Changes to a 79-residue minibinder against a Chloroflexota ester cyclase

The target was an ester cyclase from Chloroflexota, possibly a single domain of it.

Target sequence: MKAERTRKEDSMQDDARKALACLASEAINTKDLTLLDAHPGFWETRQVFPYLFIGFPDIQDTVEQQTCDGEWVTTRTTMRGTHTGPFMGLAASGKAVTMMTISLDQIIDGKVVEHFGMADWASALSMIGLIPPAPSDPKK

Starting binder sequence: MSADEYLQIMIDYAREGDVEALAELAKEIIETLREDGMDPEKLKHAERKYEAAKTYGAPIALIIFLLASLKTVREENEQ

All structures and binding outcomes described here were predicted computationally, and none was measured.

Step 1 introduced D4L, K42M, H45M and E75I together and greatly underperformed in silico against the parent, meaning the best design so far, initially the starting binder. In the parent's helix 3, K42 and H45 lay against target W43, and H45 also met target F116 and hydrogen-bonded to target E44. Binder D4 and E75 only grazed the target. The variant could not be placed reliably, so the cost of these hydrophobic replacements could not be traced to any one of them.

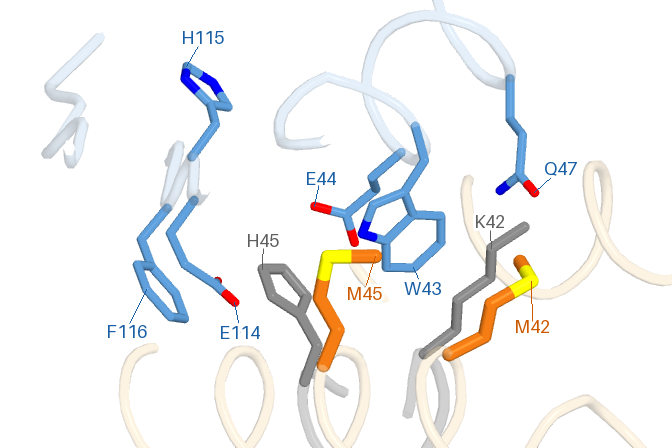
H45M and K42M overlaid on the parent's pose near target W43, E44 and F116, with old side chains gray, new ones orange and target residues blue. Dashes in these pictures mark polar contacts in a single prediction; the text goes by what most predictions agree on, which may be fewer bonds.

In step 2, K49H in helix 3 gave a predicted loss. The lysine had formed a salt bridge with target E44, whereas the histidine hydrogen-bonded to it and rested against target F116. Histidine is shorter and mostly neutral, so it was probably a poorer partner for the carboxylate.

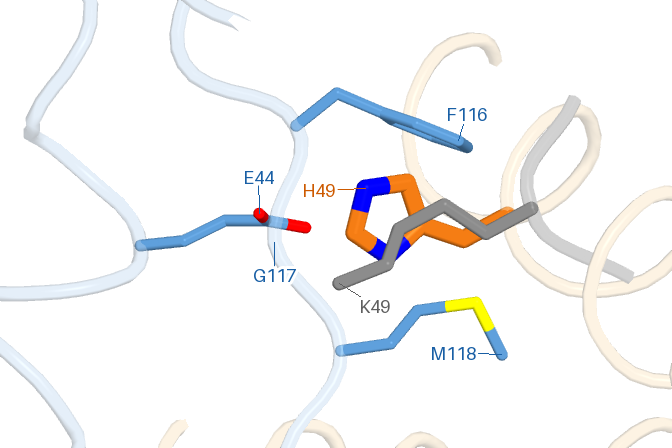
K49H beside target E44 and F116.

Step 3 combined I11V, K42Y, F65Y and A68S, and underperformed in silico. Binder V11 added target I131, binder Y42 added target E44, and binder Y65 kept the phenylalanine's partners. In helix 4, S68 stayed against target V48 and Y51 but left Q47, which also lost its hydrogen bond from binder S69. New hydroxyls beside the nonpolar target V48 may have been unfavorable, but no change was tested alone.

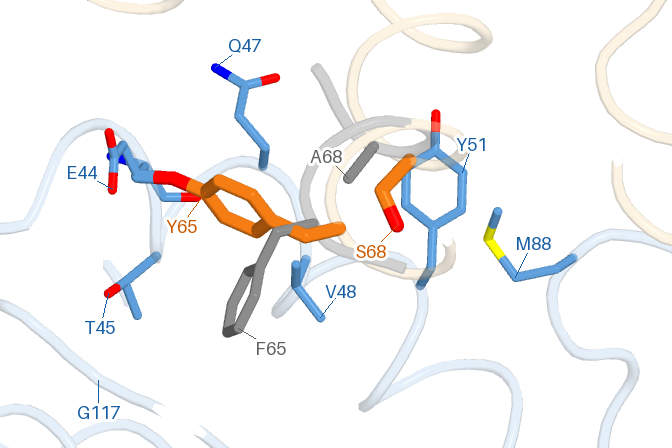
A68S and F65Y near target E44, Q47, V48 and Y51.

Step 4, D4I in helix 1, produced a large predicted loss. The aspartate had only brushed target M88 and G89, while the isoleucine settled against G89 and L90 in the same loop. Binder L7, H45 and T72, however, parted from target M88, F116 and Q47, respectively. The added packing may have come at the expense of the wider fit.

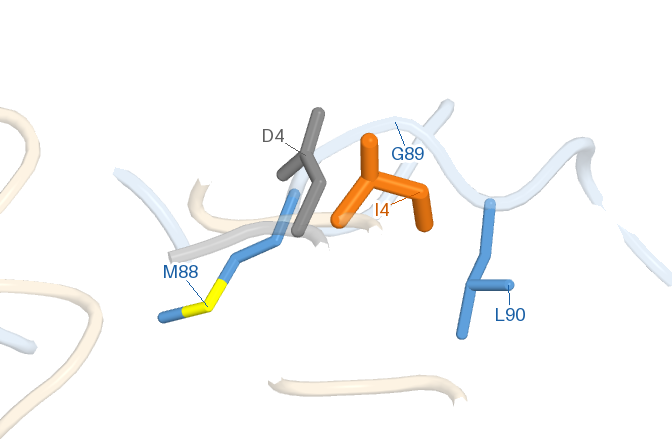
D4I next to target M88, G89 and L90.

With R15L in helix 1, step 5 underperformed severely in silico. The arginine had hydrogen-bonded to the backbone of target L130 and lain along I131 and P132. Leucine retained only I131. Its side chain cannot donate a hydrogen bond, which suggested that this target loop needed a long polar partner as well as nonpolar contact.

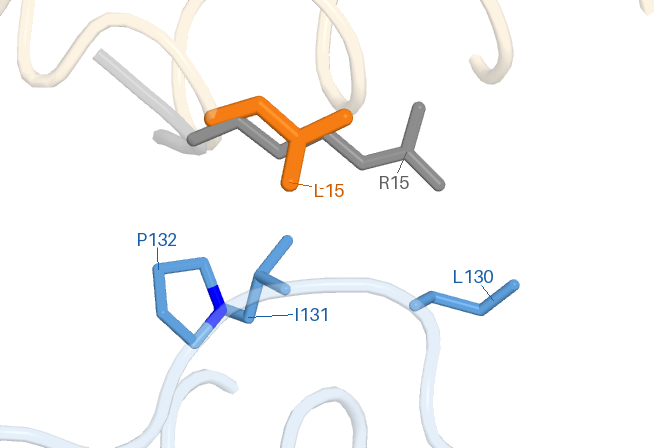
R15L alongside target L130, I131 and P132.

Step 6 placed A61D in helix 4 and outperformed the starting binder in silico, becoming the new parent. The alanine had scarcely reached target M118, A119 and W121. Aspartate packed against these residues and hydrogen-bonded to the A119 backbone. A short carboxylate is well suited to accepting a bond from a backbone amide, and it probably anchored the helix to this target strand.

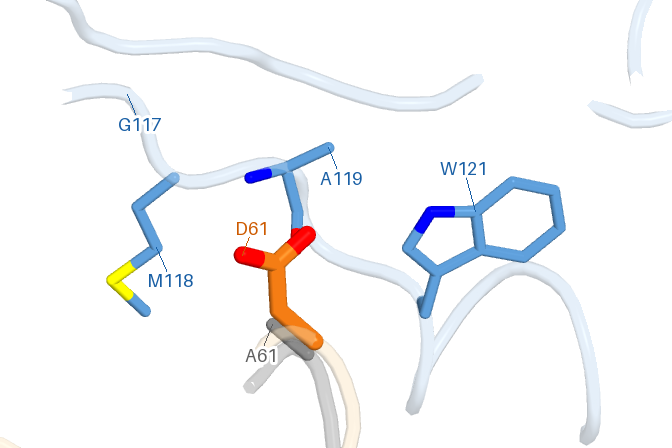
A61D beside target M118, A119 and W121.

A large predicted loss followed L67E in step 7. This helix 4 leucine had lightly touched target M88, and the glutamate made no lasting contact. Binder D61 also lost its packing against target A119 and W121, and binder H45 left target F116. A charge beside the hydrophobic loop may have disturbed the seating of the helix.

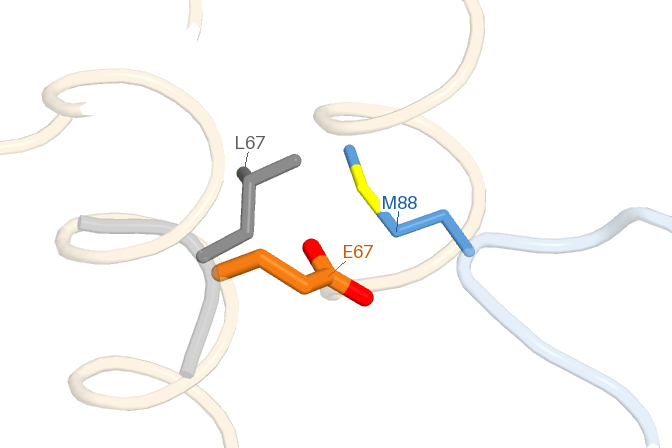
L67E near target M88.

Step 8, D61H, underperformed in silico. The histidine kept the aspartate's packing and its bond to the target A119 backbone, and added a bond to the target G117 backbone. Elsewhere, binder H45 and T72 separated from target F116 and Q47, respectively. The local contacts did not explain the result, though the larger ring may have shifted the binder.

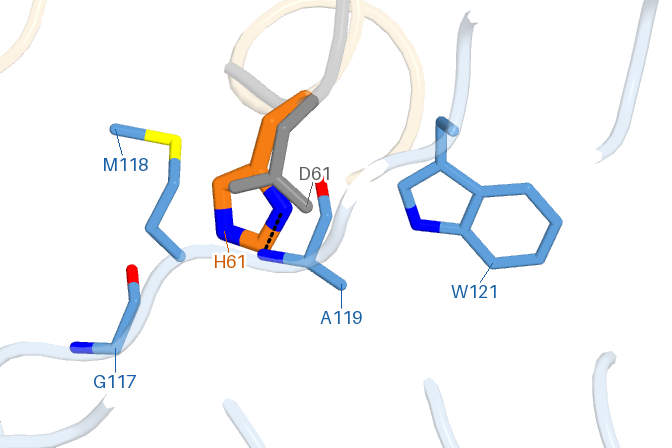
D61H with target G117, M118, A119 and W121.

In step 9, L7Y in helix 1 brought a predicted loss. Tyrosine preserved the leucine's contacts with target M88 and L90 and extended to F87, while binder H45 came away from target F116. A rigid ring may have fitted this loop less well despite touching more of it.

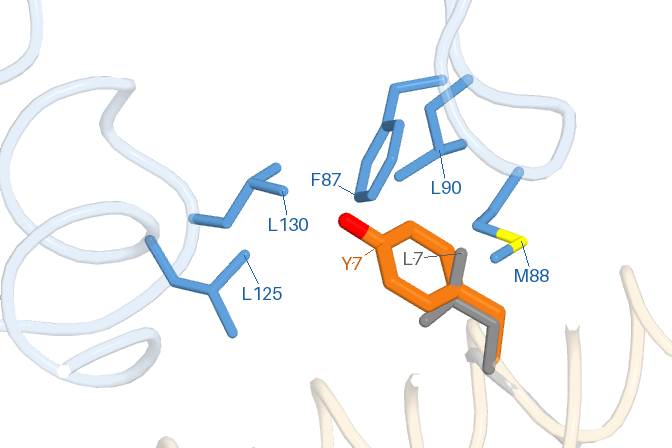
L7Y beside target F87, M88 and L90.

Step 10 joined D4N, I11F, A14L and L67I, and underperformed by a wide margin in silico. Binder N4 remained peripheral, F11 added target L125, L14 stayed on target I131, and I67 closed onto target M88. Meanwhile, binder M38 and H45 lost target W43 and F116, respectively. Extra bulk on helix 1 might have tilted the binder, but the individual effects could not be separated.

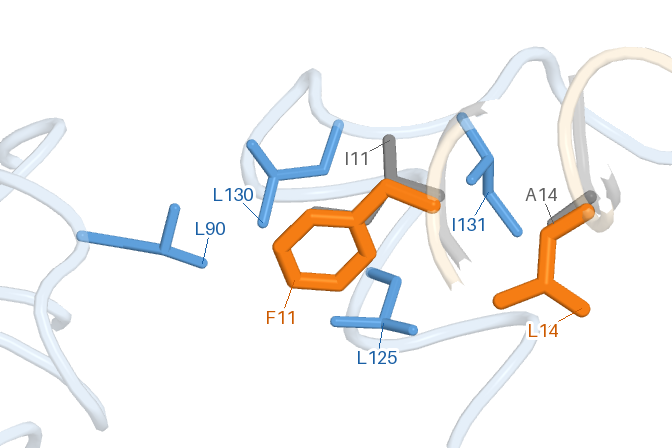
I11F and A14L among target L90, L125, L130 and I131.

The charge reversal K71E in step 11 gave a predicted loss. The helix 4 lysine had stretched across target Y51 and M88, whereas glutamate reached only Y51. No salt bridge had been involved, so lysine's longer hydrocarbon stem may have been what suited these aromatic and nonpolar neighbors.

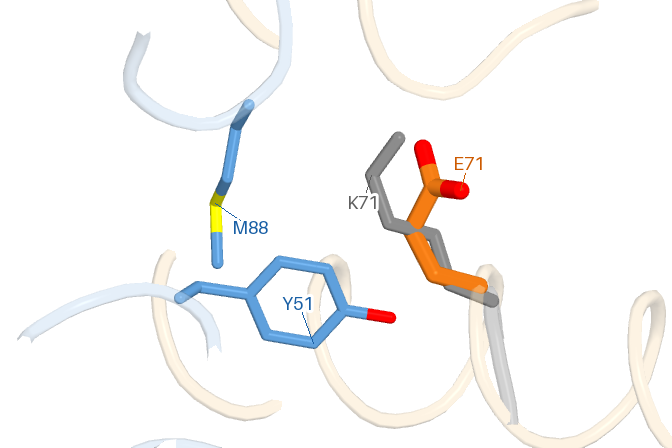
K71E near target Y51 and M88.

Step 12, L67V, performed about level with the parent in silico and was not retained. Valine skimmed target M88 as leucine had, and binder I64 gained contact with that methionine. Set against L67E, this suggested that the position tolerated a smaller nonpolar side chain far better than a negative charge.

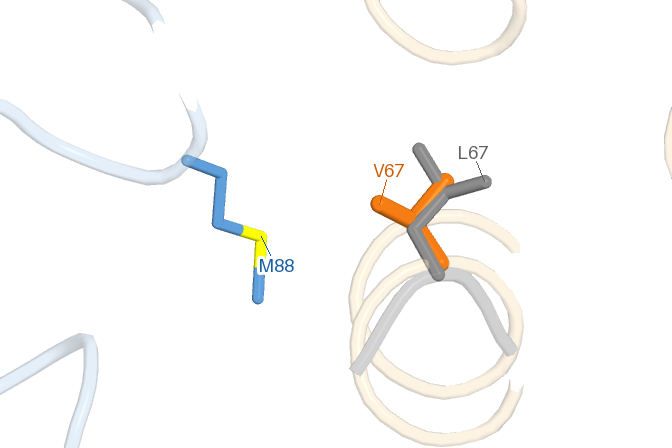
L67V near target M88.

In step 13, K49F led to a large predicted loss. Phenylalanine gave up the salt bridge with target E44 and lay against target M118 instead, while the hydrogen bond to target Q47 passed from binder S69 to T72. Lysine, histidine and phenylalanine thus ranked in the order expected if pairing with target E44 was the main role of this position.

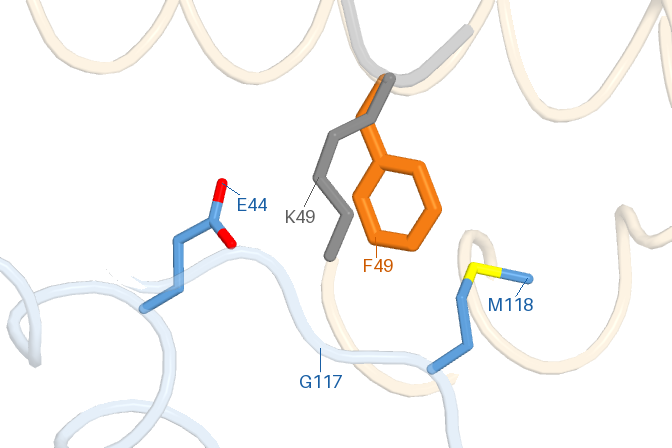
K49F with target E44, G117 and M118.

Step 14 made D4E, I64T, F65Y and A68L together and greatly underperformed in silico. Binder E4 stayed marginal, T64 traded target F87 for M88, and L68 traded target Q47 for M88. Binder Y65 left target E44 and bonded to the target A119 backbone. In addition, binder D61 came close to the similarly charged target D120, and binder R15 lost its bond to target L130. Either could have contributed, although no single change could be blamed.

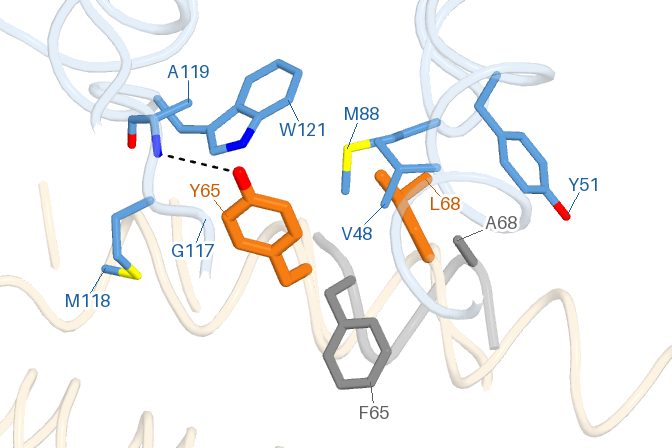
F65Y and A68L among target V48, Y51, M88 and A119.

Step 15, L7W, resulted in a predicted loss. Tryptophan added target F87 and L125 to the leucine's partners, M88 and L90, but binder D61 no longer packed against target A119. As with tyrosine, accommodating an aromatic ring here seemed to cost contact elsewhere.

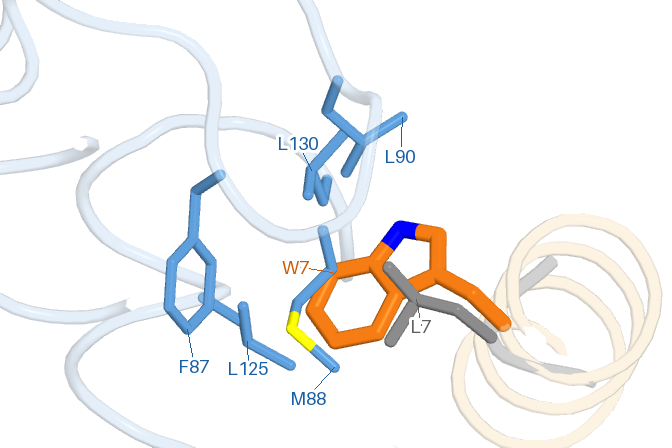
L7W beside target F87, M88, L90 and L125.

In step 16, L7M outperformed the parent in silico and was carried forward with A61D. Methionine held target M88 and L90 and added F87, while binder D4 settled onto target G89 and binder I11 onto target L125. The aromatic replacements had also reached F87, so the advantage probably lay in doing so with a slim, flexible side chain.

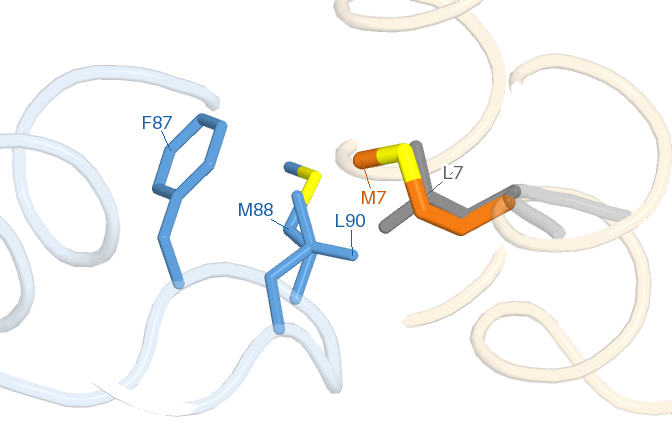
L7M beside target F87, M88 and L90.

Step 17, M1P at the binder's N-terminus, underperformed in silico. Neither residue made sustained contact with the target. A hydrogen bond that the parent formed between binder H45 and target E114 disappeared, but the contacts offered no clear explanation.

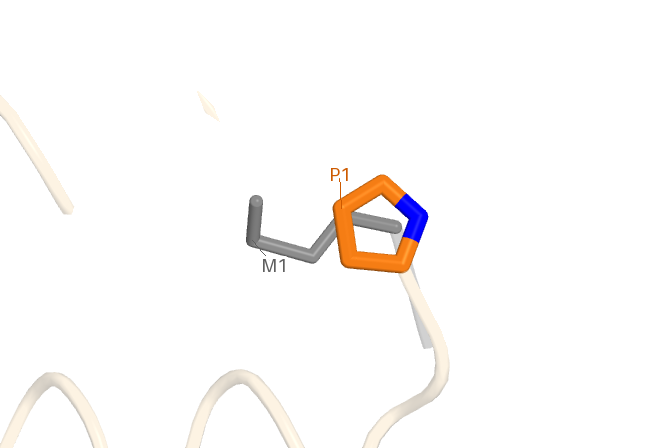
M1P, with no target residue close enough to be drawn.

Step 18 combined A46K, P59L, T72V and V73I for a predicted gain, and this variant became the parent. In helix 3, where A46 had made no steady contact, K46 lay against target W43 and formed a salt bridge with target E44. In helix 4, V72 kept the threonine's contact with target Q47, while L59 and I73 stayed off the interface. Binder I11 and Y56 gained target I131, and binder E75 bonded to target Y51, although binder H45 and D61 lost target E114 and W121, respectively. The new salt bridge was a plausible contributor, but none of the changes was isolated.

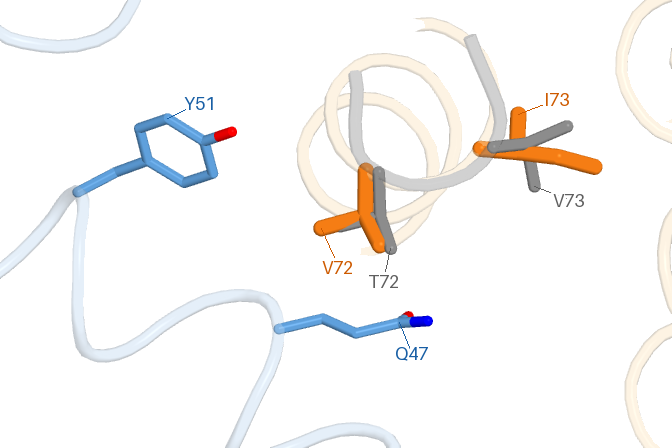
T72V and V73I near target Q47 and Y51.

Step 19 introduced D61V, F65R, K71W and E75W, all in helix 4, and the predicted loss was large. Binder V61 met target W121 but gave up M118 and the bond to A119. Binder R65 added a bond to the target G117 backbone, W71 kept the lysine's partners, and W75 lost touch with target Y51. The hydrogen bonds from binder D4 to target G89 and from binder H45 to target E44 also disappeared. Together, these polar losses probably outweighed the new contacts.

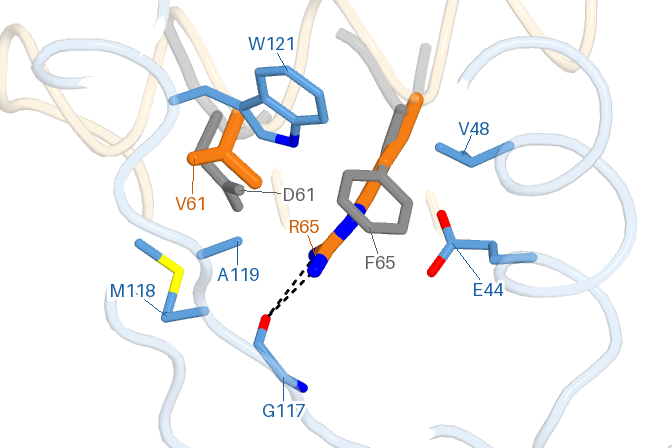
F65R and D61V among target E44, G117, A119 and W121.

The best design overall came from step 18. It carried L7M, A46K, P59L, A61D, T72V and V73I, had a confidently modelled interface, and far outperformed the starting binder in silico.

Final binder sequence: MSADEYMQIMIDYAREGDVEALAELAKEIIETLREDGMDPEKLKHKERKYEAAKTYGALIDLIIFLLASLKVIREENEQ

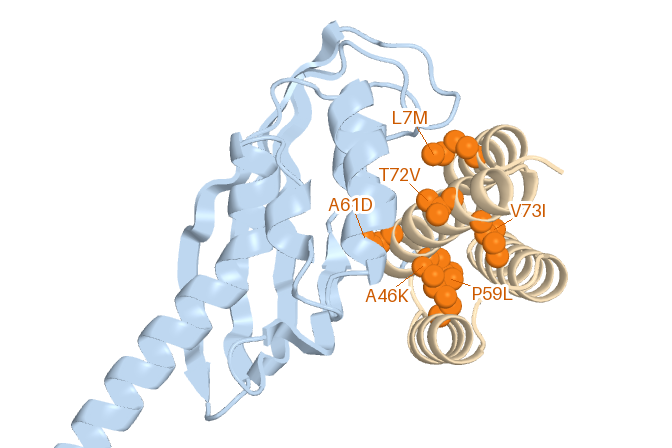
The final complex, with the target pale blue, the binder pale orange and side chains that differ from the start shown as orange spheres.

Taken together, the predictions favored moderately sized nonpolar side chains flanked by specific polar anchors. On helix 1, this meant a flexible M7 against target F87, M88 and L90, aliphatic I11 and A14 near target I131, and R15 bonding to the target L130 backbone. On helix 3, they favored a positive charge at position 49 for target E44, with H45 and K46 also engaging that glutamate and target W43. On helix 4, they favored a short acceptor, D61, for the target A119 backbone, a nonpolar residue at position 67, and a long K71 across target Y51 and M88. Binder I60, I64, F65 and A68 covered the patch formed by target V48, F87, W121 and A122, though none was tested alone.

The predictions disfavored aromatic rings at binder positions 7, 49 and 61, glutamate at 67 or 71, isoleucine at 4, leucine at 15 and proline at 1. Added local contact was a poor guide, since bulkier side chains often touched more of the target while the design as a whole underperformed in silico.